Client: A tryptophan beside a proline in a loop is the landmark of this site on 50S ribosomal protein L25 from Cyanophyceae.

The target sequence is: MSLSIECKKRPENVKGNALRREGLIPATLYGHNGTESMQLMVDQKETALMLREVTVDETVIDVNIPDLSWNGKAVVKEIQAHPWKRNLIHLSFCYVKPEA

The starting nanobody is: QLQLQESGPGLVKPSETLSLTCTVSGGSINPNNGDWGWIRQPPGKGLEWIGHIYAAGDTDYNPSLENRVTISVDTSKNQFSLKLSSVTAADTAVYYCARLKYTSKGGDYSLTLYRGQGTLVTVSS

The two are predicted to dock like this:
């Protein structure tokens, strides 16, 4: 069974700290279409739970972005967290092409 | 392999602005990566984080310094920089630029720190 996570489009002109105060983490997803990247946000609690089962660069997850009518598979490529506060700052996802 | 190199003046007068640049080679600064940061070590003391710049340009500064610190990125030069204003003798330290990379293996987080050789900045009246 694969892991899944729901993301929303990140609002323009909203700072990352404002999102984190509301329980959201900024995220990006890239590799799905050339040099494009999607600016996203994800729920902090659900992300922390998902990361308990994730190995960076390896675990494939299903990413669902209803705001963009987009679904696809990705791996977590980078986790950014405060080195002593341990709170999550940002997540980077890299698209995984579906297998035939 | 990723390499970081600090550059800037080794001597700064009190009340002036300390300005350092980190040149990155063996890797790239881009909007999708990175926790790029500055650390310092005052003589005889432990390491102190100054601040970070993250993917998409978010910054996080040490609260004790935040009124005086600016970290910025120049992706076209593959560099990031530190400005620390209104320096005093307490700001004398070895300054390191750094890259932090967190990873997870089944929920076990680990941190890899890449840093430069460091550059001594002396604040002298």
């Amino acid at each position: 069974m694969s892991l899944s996570i729901e993301c929303k489009k990140r609002p323009e002109n909203v700072k990352g700290n404002a999102l984190r105060r509301e329980g959201l983490i900024p995220a990006t997803l890239y590799g799905h279409n050339g040099t494009e990247s999607m600016q996203l946000m994800v729920d902090q609690k659900e992300t922390a739970l998902m990361l308990r089962e994730v190995t960076v660069d390896e675990t494939v997850i299903d990413v669902n972005i209803p705001d963009l009518s987009w679904n696809g598979k990705a791996v977590v490529k980078e986790i950014q967290a405060h080195p002593w506060k341990r709170n999550l700052i940002h997540l980077s996802f890299c698209y995984v092409k579906p297998e035939a | 392999q990723l390499q970081l190199q600090e550059s800037g003046p080794g001597l700064v007068k009190p009340s002036e602005t300390l300005s350092l640049t980190c040149t990155v080679s063996g890797g790239s600064i881009n909007p999708n990566n990175g926790d790029w940061g500055w650390i310092r070590q005052p003589p005889g003391k432990g390491l102190e984080w100054i601040g970070h710049i993250y993917a998409a340009g978010d910054t996080d500064y040490n609260p004790s310094l935040e009124n005086r610190v600016t970290i910025s990125v120049d992706t076209s030069k593959n560099q990031f920089s530190l400005k620390l204003s209104s320096v005093t003798a307490a700001d004398t330290a070895v300054y390191y630029c750094a890259r932090l990379k967190y990873t997870s293996k089944g929920g076990d987080y680990s941190l890899t720190l890449y840093r430069g050789q460091g550059t001594l900045v002396t604040v002298s009246s």

Consultant: That is target Trp84, which, with target Pro83, meets the binder's framework Trp49. Every structure and outcome here is a computed prediction, untested by experiment. Numbering runs sequentially along each chain, without an antibody scheme, and residues belong to the binder unless marked as the target's.

Client: What does p.Asn32Ile + p.Gly107Asp do?

Consultant: Predicted binding is reduced. In the starting design, CDR1 Asn32 rests against target Tyr30 and its backbone hydrogen-bonds to target Ser92, while CDR3 Gly107 pairs backbones with target Arg52. The mutant cannot be placed reliably, so the cause is unclear.

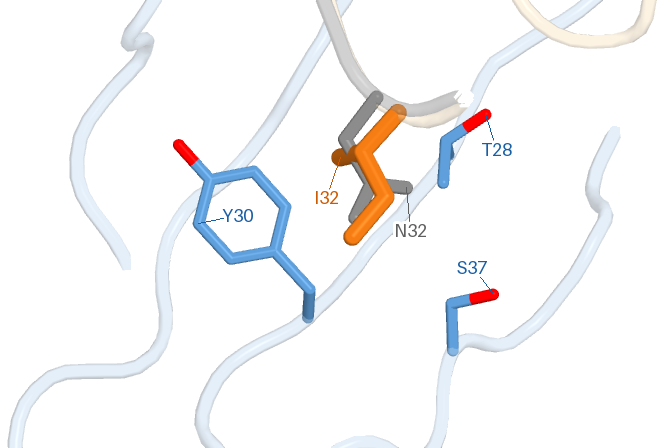
The p.Asn32Ile site, with the old side chain gray, the new one orange, and target Thr28, Tyr30 and Ser37 blue. Here and below, any dashes link polar atoms that lie close in one sampled model; the discussion ignores those that don't recur across predictions.

Client: And p.Ala55Gly + p.Thr103Pro?

Consultant: The calculation disfavors it. Ala55 in CDR2 touches target His90 and hydrogen-bonds through its backbone to target Gln80, and Thr103 in CDR3 leans on target Val56. Glycine loosens a backbone and proline constrains it, but no dependable structure shows whether either matters here.

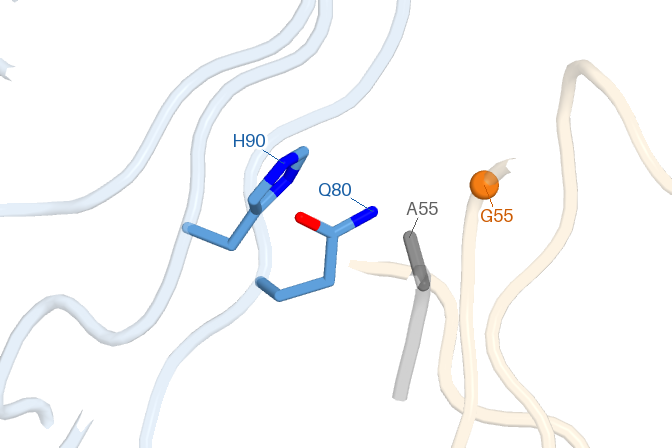
The p.Ala55Gly site with target Gln80 and His90.

Client: How about p.Asn32Ser + p.Ser104Ile?

Consultant: It is predicted to weaken binding. Ser104 in CDR3 hydrogen-bonds to the backbone of target Leu51 and Val54, which an isoleucine side chain cannot do, and serine at 32 offers target Tyr30 less surface. The mutant's placement is uncertain, and neither mutation can be singled out.

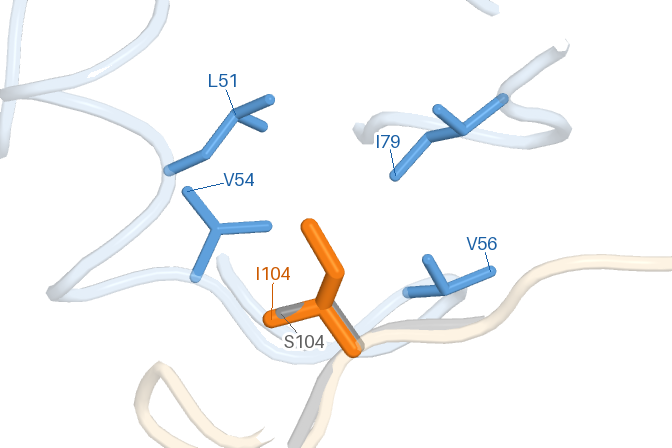
The p.Ser104Ile site with target Leu51, Val54, Val56 and Ile79.

Client: What happens with p.Asn33Lys + p.Ser104Leu?

Consultant: Predicted binding is improved, and this mutant becomes the running best. Leu104 trades serine's side-chain hydrogen bonds for packing against target Leu51 and Ile79, keeping its backbone bond to target Val56. Lys33 in CDR1 lies against target Glu78, as asparagine does. Covering the hydrophobic patch plausibly helps, although the previous mutant's isoleucine is hydrophobic too, so side-chain shape or the accompanying mutations may make the difference.

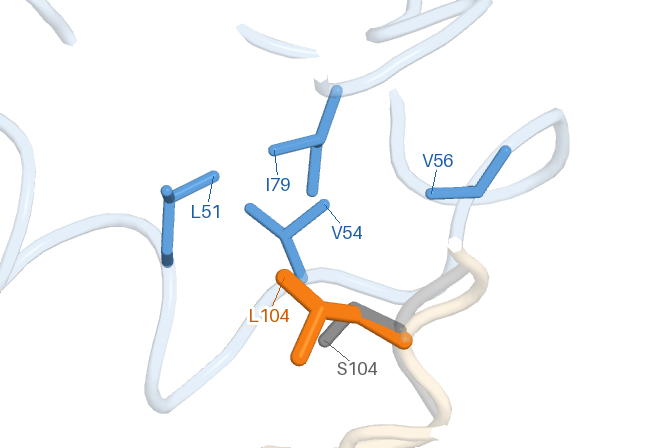
The p.Ser104Leu site with target Leu51, Val54, Val56 and Ile79.

Client: How does p.His52Tyr + p.Tyr102Ser + p.Tyr109Phe compare with that?

Consultant: It is strongly disfavored by the calculation. In the running best, CDR2 His52 meets target Pro83, while in CDR3, Tyr102 covers target Ala81 and Tyr109 grazes target Ile79 and Arg86. Losing the ring at 102 may hurt, but the mutant has no trustworthy placement to confirm it.

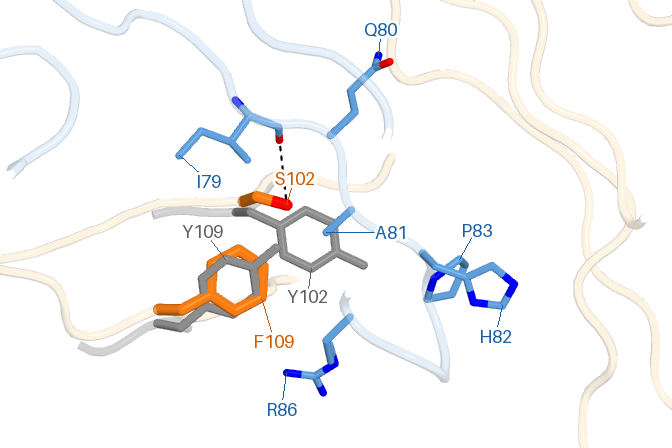
The p.Tyr102Ser + p.Tyr109Phe sites with target Ile79, Ala81, Pro83 and Arg86.

Client: What about p.Asn32Leu + p.Gly57Arg?

Consultant: Predicted binding is reduced. Asn32 touches target Thr28 and Tyr30 and bonds to target Ser92, whereas Gly57 in CDR2 has no lasting contact. The mutant complex is too uncertain to explain the decline.

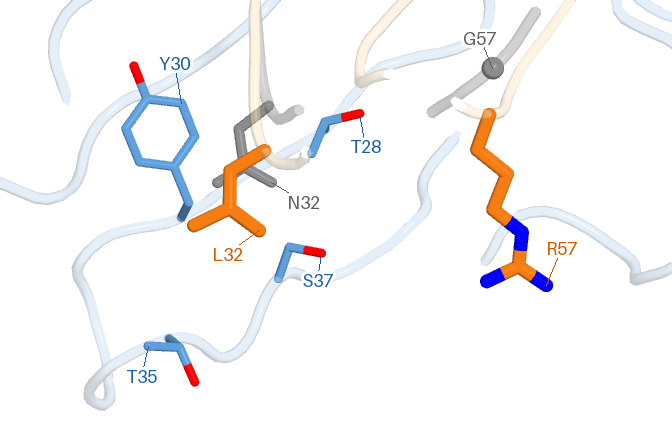
The p.Asn32Leu + p.Gly57Arg sites with target Thr28, Tyr30, Thr35 and Ser37.

Client: And p.Lys101Arg + p.Tyr102Phe + p.Tyr109Leu?

Consultant: The calculation favors it, so all three CDR3 mutations carry forward. Phe102 extends its contact from target Ala81 to target Ile79 and Gln80. Leu109 settles against target Ile79, which tyrosine only grazes, and its backbone hydrogen-bonds to target Arg86. Arg101 gives up lysine's faint touch on target Glu78. Elsewhere, framework Ile39 and Leu47 reach target Trp84, while Asn32 loses its contacts. Closer nonpolar packing is a likely explanation, though no mutation is isolated.

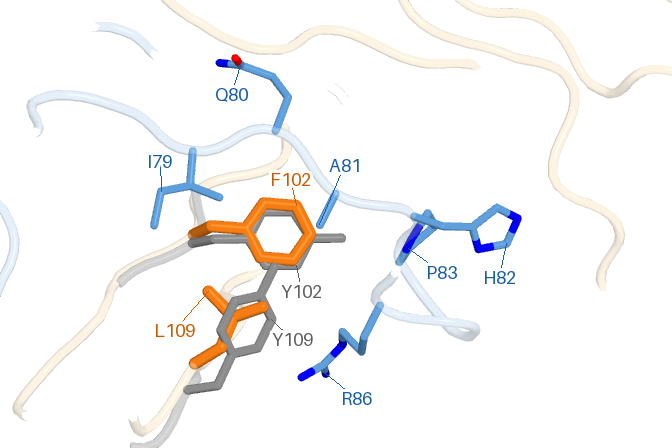
The p.Tyr102Phe + p.Tyr109Leu sites with target Ile79, Gln80, Ala81 and Arg86.

Client: What comes of p.Asn32Leu + p.Ala55Gly?

Consultant: Predicted binding is greatly improved, making this the running best. Leu32 only brushes target Glu78, where asparagine has no steady partner, and Gly55 drops a marginal contact with target His90. His52 gains target Ile89 as Tyr54 loses it, while Gly34's hydrogen bond to target Glu78 and Asp58's salt bridge to target Arg10 disappear. These contacts do not explain so large a gain. Both mutations also appear in disfavored mutants, so their context seems to matter.

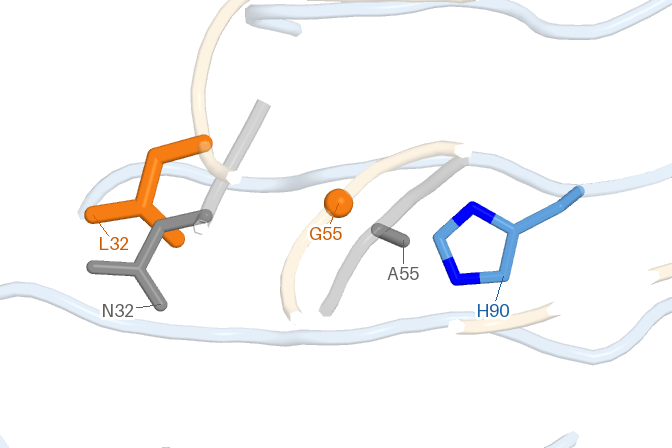
The p.Asn32Leu + p.Ala55Gly sites with target His90.

Client: How does p.Lys33Arg + p.Leu109Asp + p.Leu111Trp fare?

Consultant: It is predicted to weaken binding sharply. Lys33 hardly reaches target Glu78, but Leu109 sits against target Ile79 and CDR3 Leu111 against target Pro83. A charge at 109 and extra bulk at 111 could disrupt that packing, although no reliable arrangement emerges for the mutant.

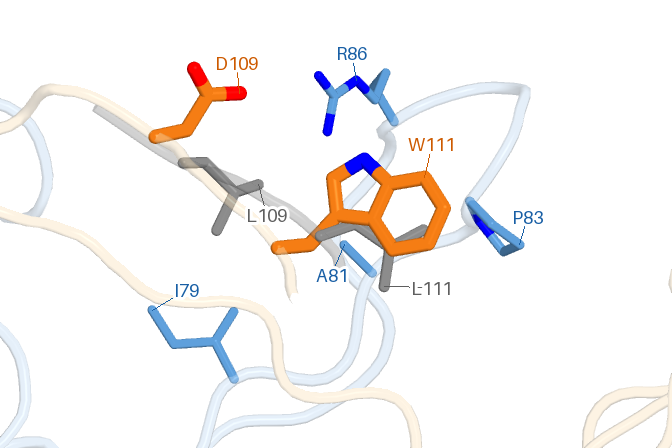
The p.Leu109Asp + p.Leu111Trp sites with target Ile79, Ala81, Pro83 and Arg86.

Client: And p.Leu100Gly + p.Leu109Ile?

Consultant: Predicted binding is much reduced. Glycine removes a CDR3 side chain that rests on target Pro83, and isoleucine moves the branch point of the one facing target Ile79. Either might spoil the fit, but the mutant's position on the target is unresolved.

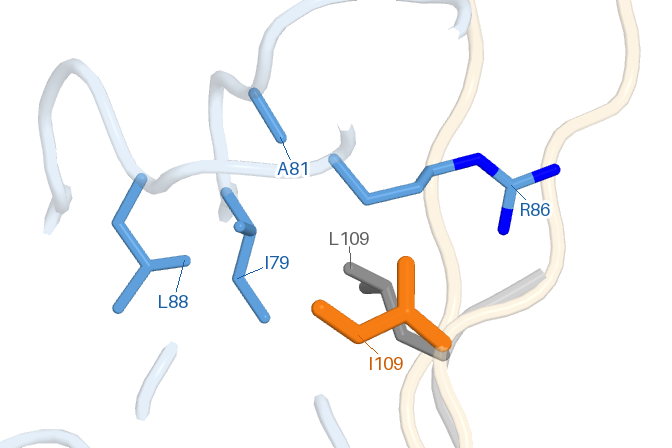
The p.Leu109Ile site with target Ile79, Ala81, Arg86 and Leu88.

Client: What of p.Tyr54Trp + p.Phe102Tyr + p.Leu111Phe?

Consultant: The calculation heavily disfavors it. CDR2 Tyr54 lies against target Gln80 and His90, Phe102 against target Ile79 and Ala81, and Leu111 against target Pro83. Each replacement is larger, so crowding is conceivable, though there is no credible mutant structure to show it.

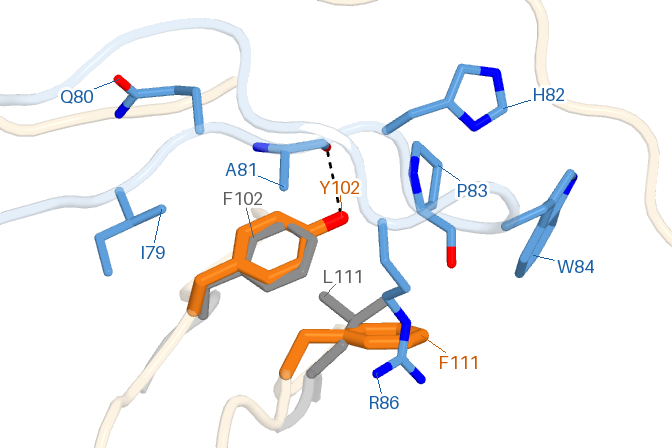
The p.Phe102Tyr + p.Leu111Phe sites with target Ile79, Ala81, Pro83 and Trp84.

Client: What does p.Phe102Val + p.Leu113Phe give?

Consultant: A large reduction in predicted binding. Val102 keeps target Ile79 but no longer reaches target Ala81, and Leu109 slips off target Ile79. Phe113 in CDR3 turns a glancing contact with target Pro83 into packing on both it and target Trp84, and salt bridges form elsewhere. Those gains apparently fail to offset the thinner cover over the target's strand.

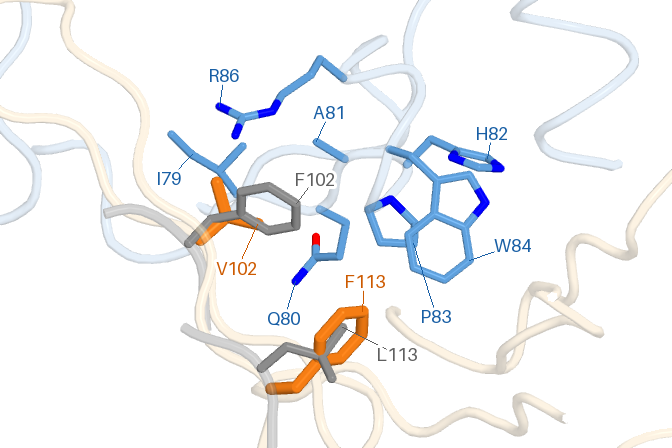
The p.Phe102Val + p.Leu113Phe sites with target Ile79, Ala81, Pro83 and Trp84.

Client: How about p.Asp35Tyr + p.Leu104Gly + p.Lys105Glu?

Consultant: This mutant is predicted to weaken binding greatly. Where CDR1 Asp35 skims target Gln80, tyrosine spreads over target Glu78, Ile79 and Gln80 and hydrogen-bonds to target His90 and Ser92. CDR3 Glu105 bonds to target Thr55, which lysine only brushes. However, Gly104 retains just its backbone bond, abandoning target Leu51, Val54 and Ile79, and Trp49 leaves target Trp84. The lost hydrophobic packing may outweigh the additions.

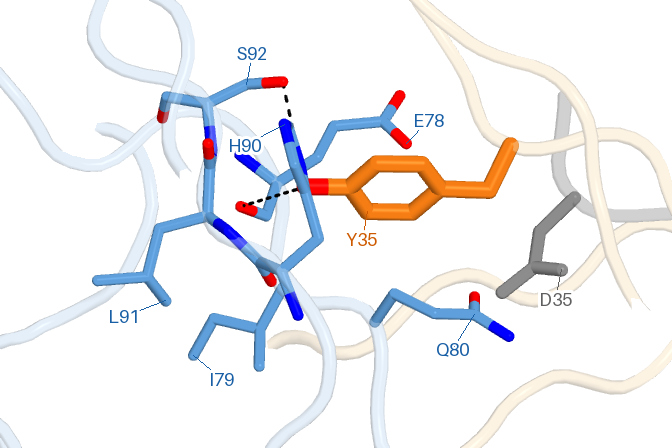
The p.Asp35Tyr site with target Glu78, Ile79, Gln80, His90 and Ser92.

Client: And p.Leu32Phe + p.Leu111Tyr?

Consultant: It is strongly disfavored by the calculation. Phe32 moves from the edge of target Glu78 to target Thr28, Ser37 and Ser92, while Tyr111 exchanges target Pro83 for target Arg86. The binder shifts, separating Leu47 from target Trp84 and His52 from target Gln80 and Ile89. The rings seem to find new partners at the expense of the existing fit.

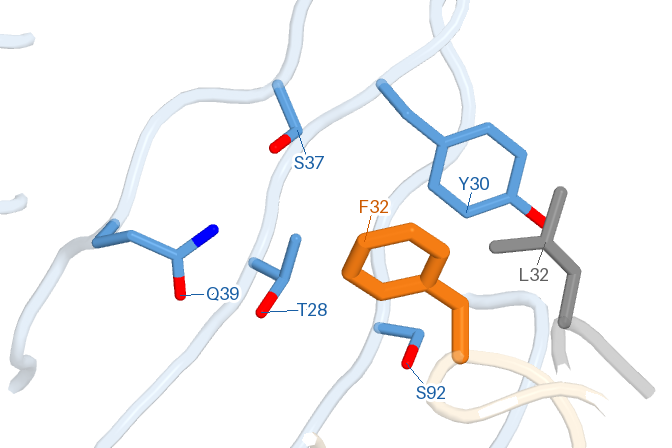
The p.Leu32Phe site with target Thr28, Tyr30, Ser37 and Ser92.

Client: What happens with p.His52Tyr + p.Leu100Trp?

Consultant: Predicted binding is sharply reduced. Tyr52 keeps target Ile89 but swaps target Gln80 for target His82 and Pro83, and Trp100 stays on target Pro83. The binder sits differently, with Ile39 and Leu47 off target Trp84. Added bulk around the proline may lever the framework away.

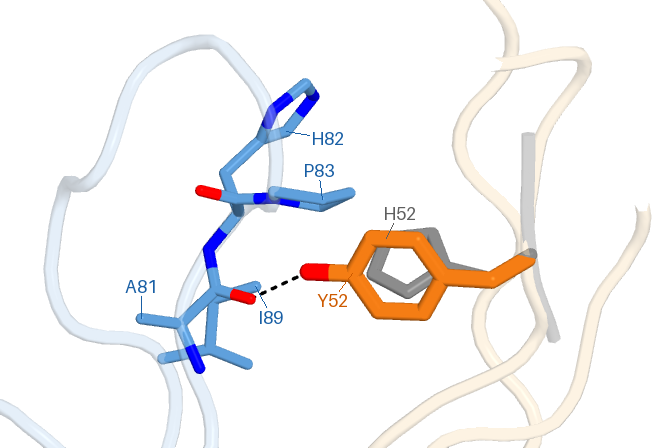
The p.His52Tyr site, with the old binder overlaid on the new pose, and target Ala81, His82, Pro83 and Ile89.

Client: What about p.Gly106Arg + p.Leu113Ile?

Consultant: The calculation disfavors it. Arg106 in CDR3 preserves glycine's backbone hydrogen bonds to target Val54 and Thr55, Ile113 loses a faint contact with target Pro83, and Gly107 gains a backbone bond to target Arg52. The contacts offer no clear reason for the result.

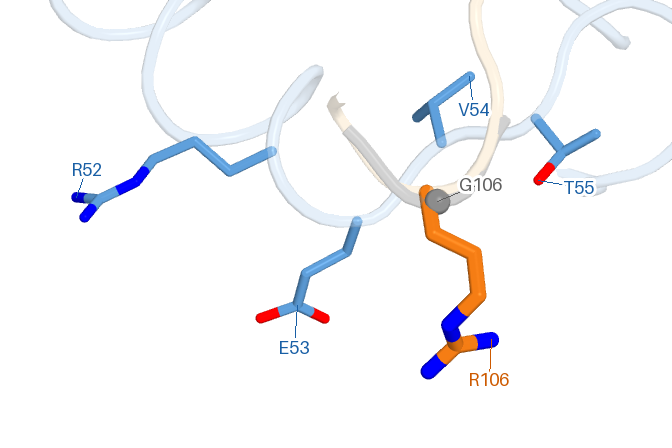
The p.Gly106Arg site with target Arg52, Glu53, Val54 and Thr55.

Client: How does p.Leu32Asp + p.Leu100Tyr + p.Leu104Lys do?

Consultant: It is predicted to weaken binding severely. Leu32 is peripheral, but Leu100 meets target Pro83 and Leu104 nestles among target Leu51, Val54 and Ile79. Burying lysine's charge in that patch would probably be costly, though the mutant cannot be positioned with any assurance.

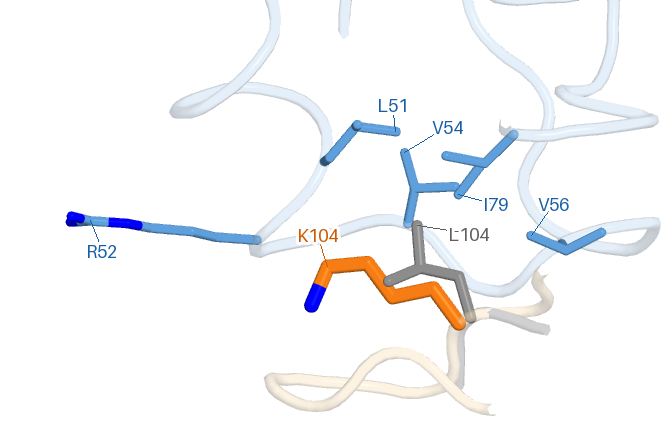
The p.Leu104Lys site with target Leu51, Val54, Val56 and Ile79.

Client: And p.Lys33Arg + p.Leu104Trp?

Consultant: Predicted binding is greatly reduced. Trp104 still contacts target Leu51, Val56 and Ile79 and adds a hydrogen bond to the backbone of target Leu51, but loses target Val54. Arg33 leaves the fringe of target Glu78 for target Tyr30, close to the positive target Lys77, and Ile39 parts from target Trp84. Charge repulsion, an oversized ring or both could be responsible.

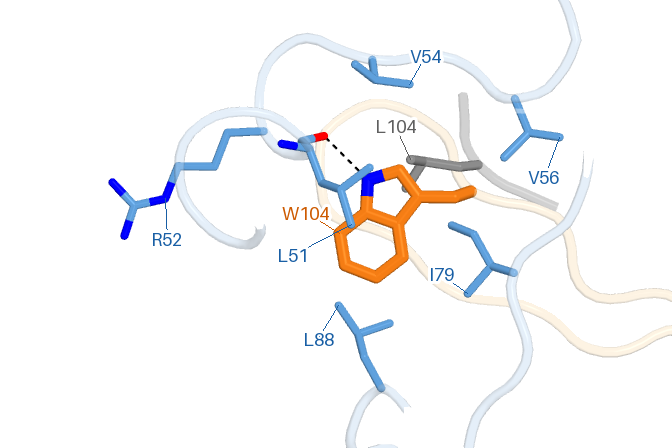
The p.Leu104Trp site with target Leu51, Val54, Val56 and Ile79.

Client: What does p.Asp35Ser + p.Leu100Ile do?

Consultant: The calculation disfavors it by a wide margin. Ser35 hydrogen-bonds to target Gln80, which aspartate scarcely reaches, but Ile100 loses leucine's contact with target Pro83. Leucine's particular shape may matter, since mutants with glycine, tryptophan or tyrosine there also fare poorly, always alongside other mutations.

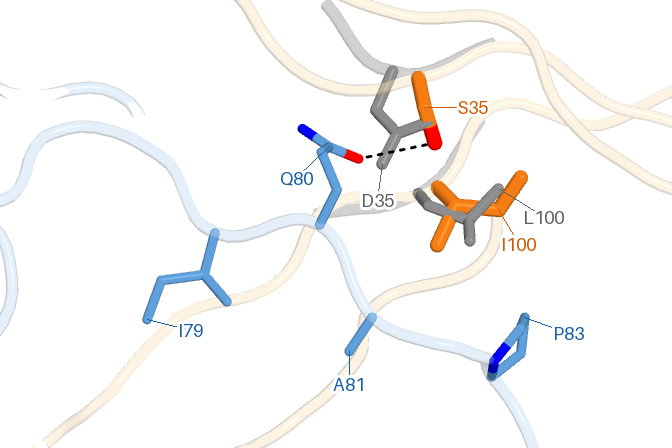
The p.Asp35Ser + p.Leu100Ile sites with target Ile79, Gln80, Ala81 and Pro83.

Client: Which design is best overall?

Consultant: The one carrying p.Asn32Leu + p.Asn33Lys + p.Ala55Gly + p.Lys101Arg + p.Tyr102Phe + p.Ser104Leu + p.Tyr109Leu. Its predicted binding is greatly improved over the start, and its interface is modelled with confidence.

Its sequence is: QLQLQESGPGLVKPSETLSLTCTVSGGSINPLKGDWGWIRQPPGKGLEWIGHIYGAGDTDYNPSLENRVTISVDTSKNQFSLKLSSVTAADTAVYYCARLRFTLKGGDLSLTLYRGQGTLVTVSS

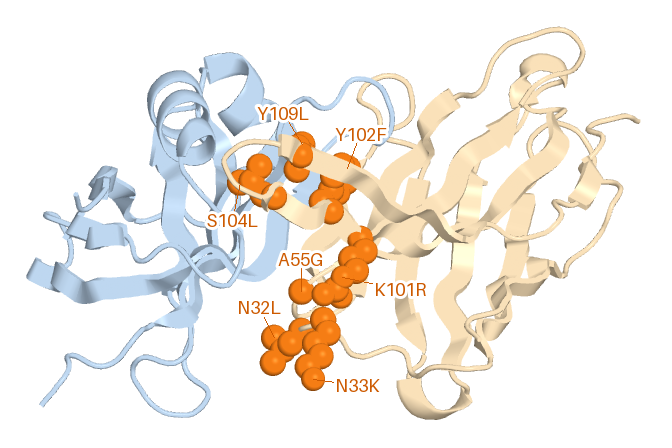
The whole final complex, with the target pale blue, the binder pale orange, and side chains that differ from the start as orange spheres.

Client: So what does this target want from a binder?

Consultant: The predictions favor closely fitted hydrophobic side chains in CDR3: Leu104 on target Leu51, Val54 and Ile79, Phe102 across target Ile79 and Ala81, Leu109 on target Ile79, and Leu100 and Leu111 on target Pro83. Backbone hydrogen bonds from Leu104, Gly106 and Gly107 tie that loop to target Val54 through Val56.

They also favor framework Ile39, Leu47 and Trp49 gathered around target Trp84. The more polar side suits the rings of His52 and Tyr54 near target Gln80, an acidic Asp60 opposite target Arg20, and hydrogen bonds from Glu66 and the Tyr61 backbone to target Asn17.

They disfavor mutants that put charge at 104 or 109, shrink 100, 102 or 104, or place large rings at 100, 104 or 111. Because the mutations come in groups, these remain inferences, but new contacts gained at the cost of that hydrophobic packing are consistently disfavored.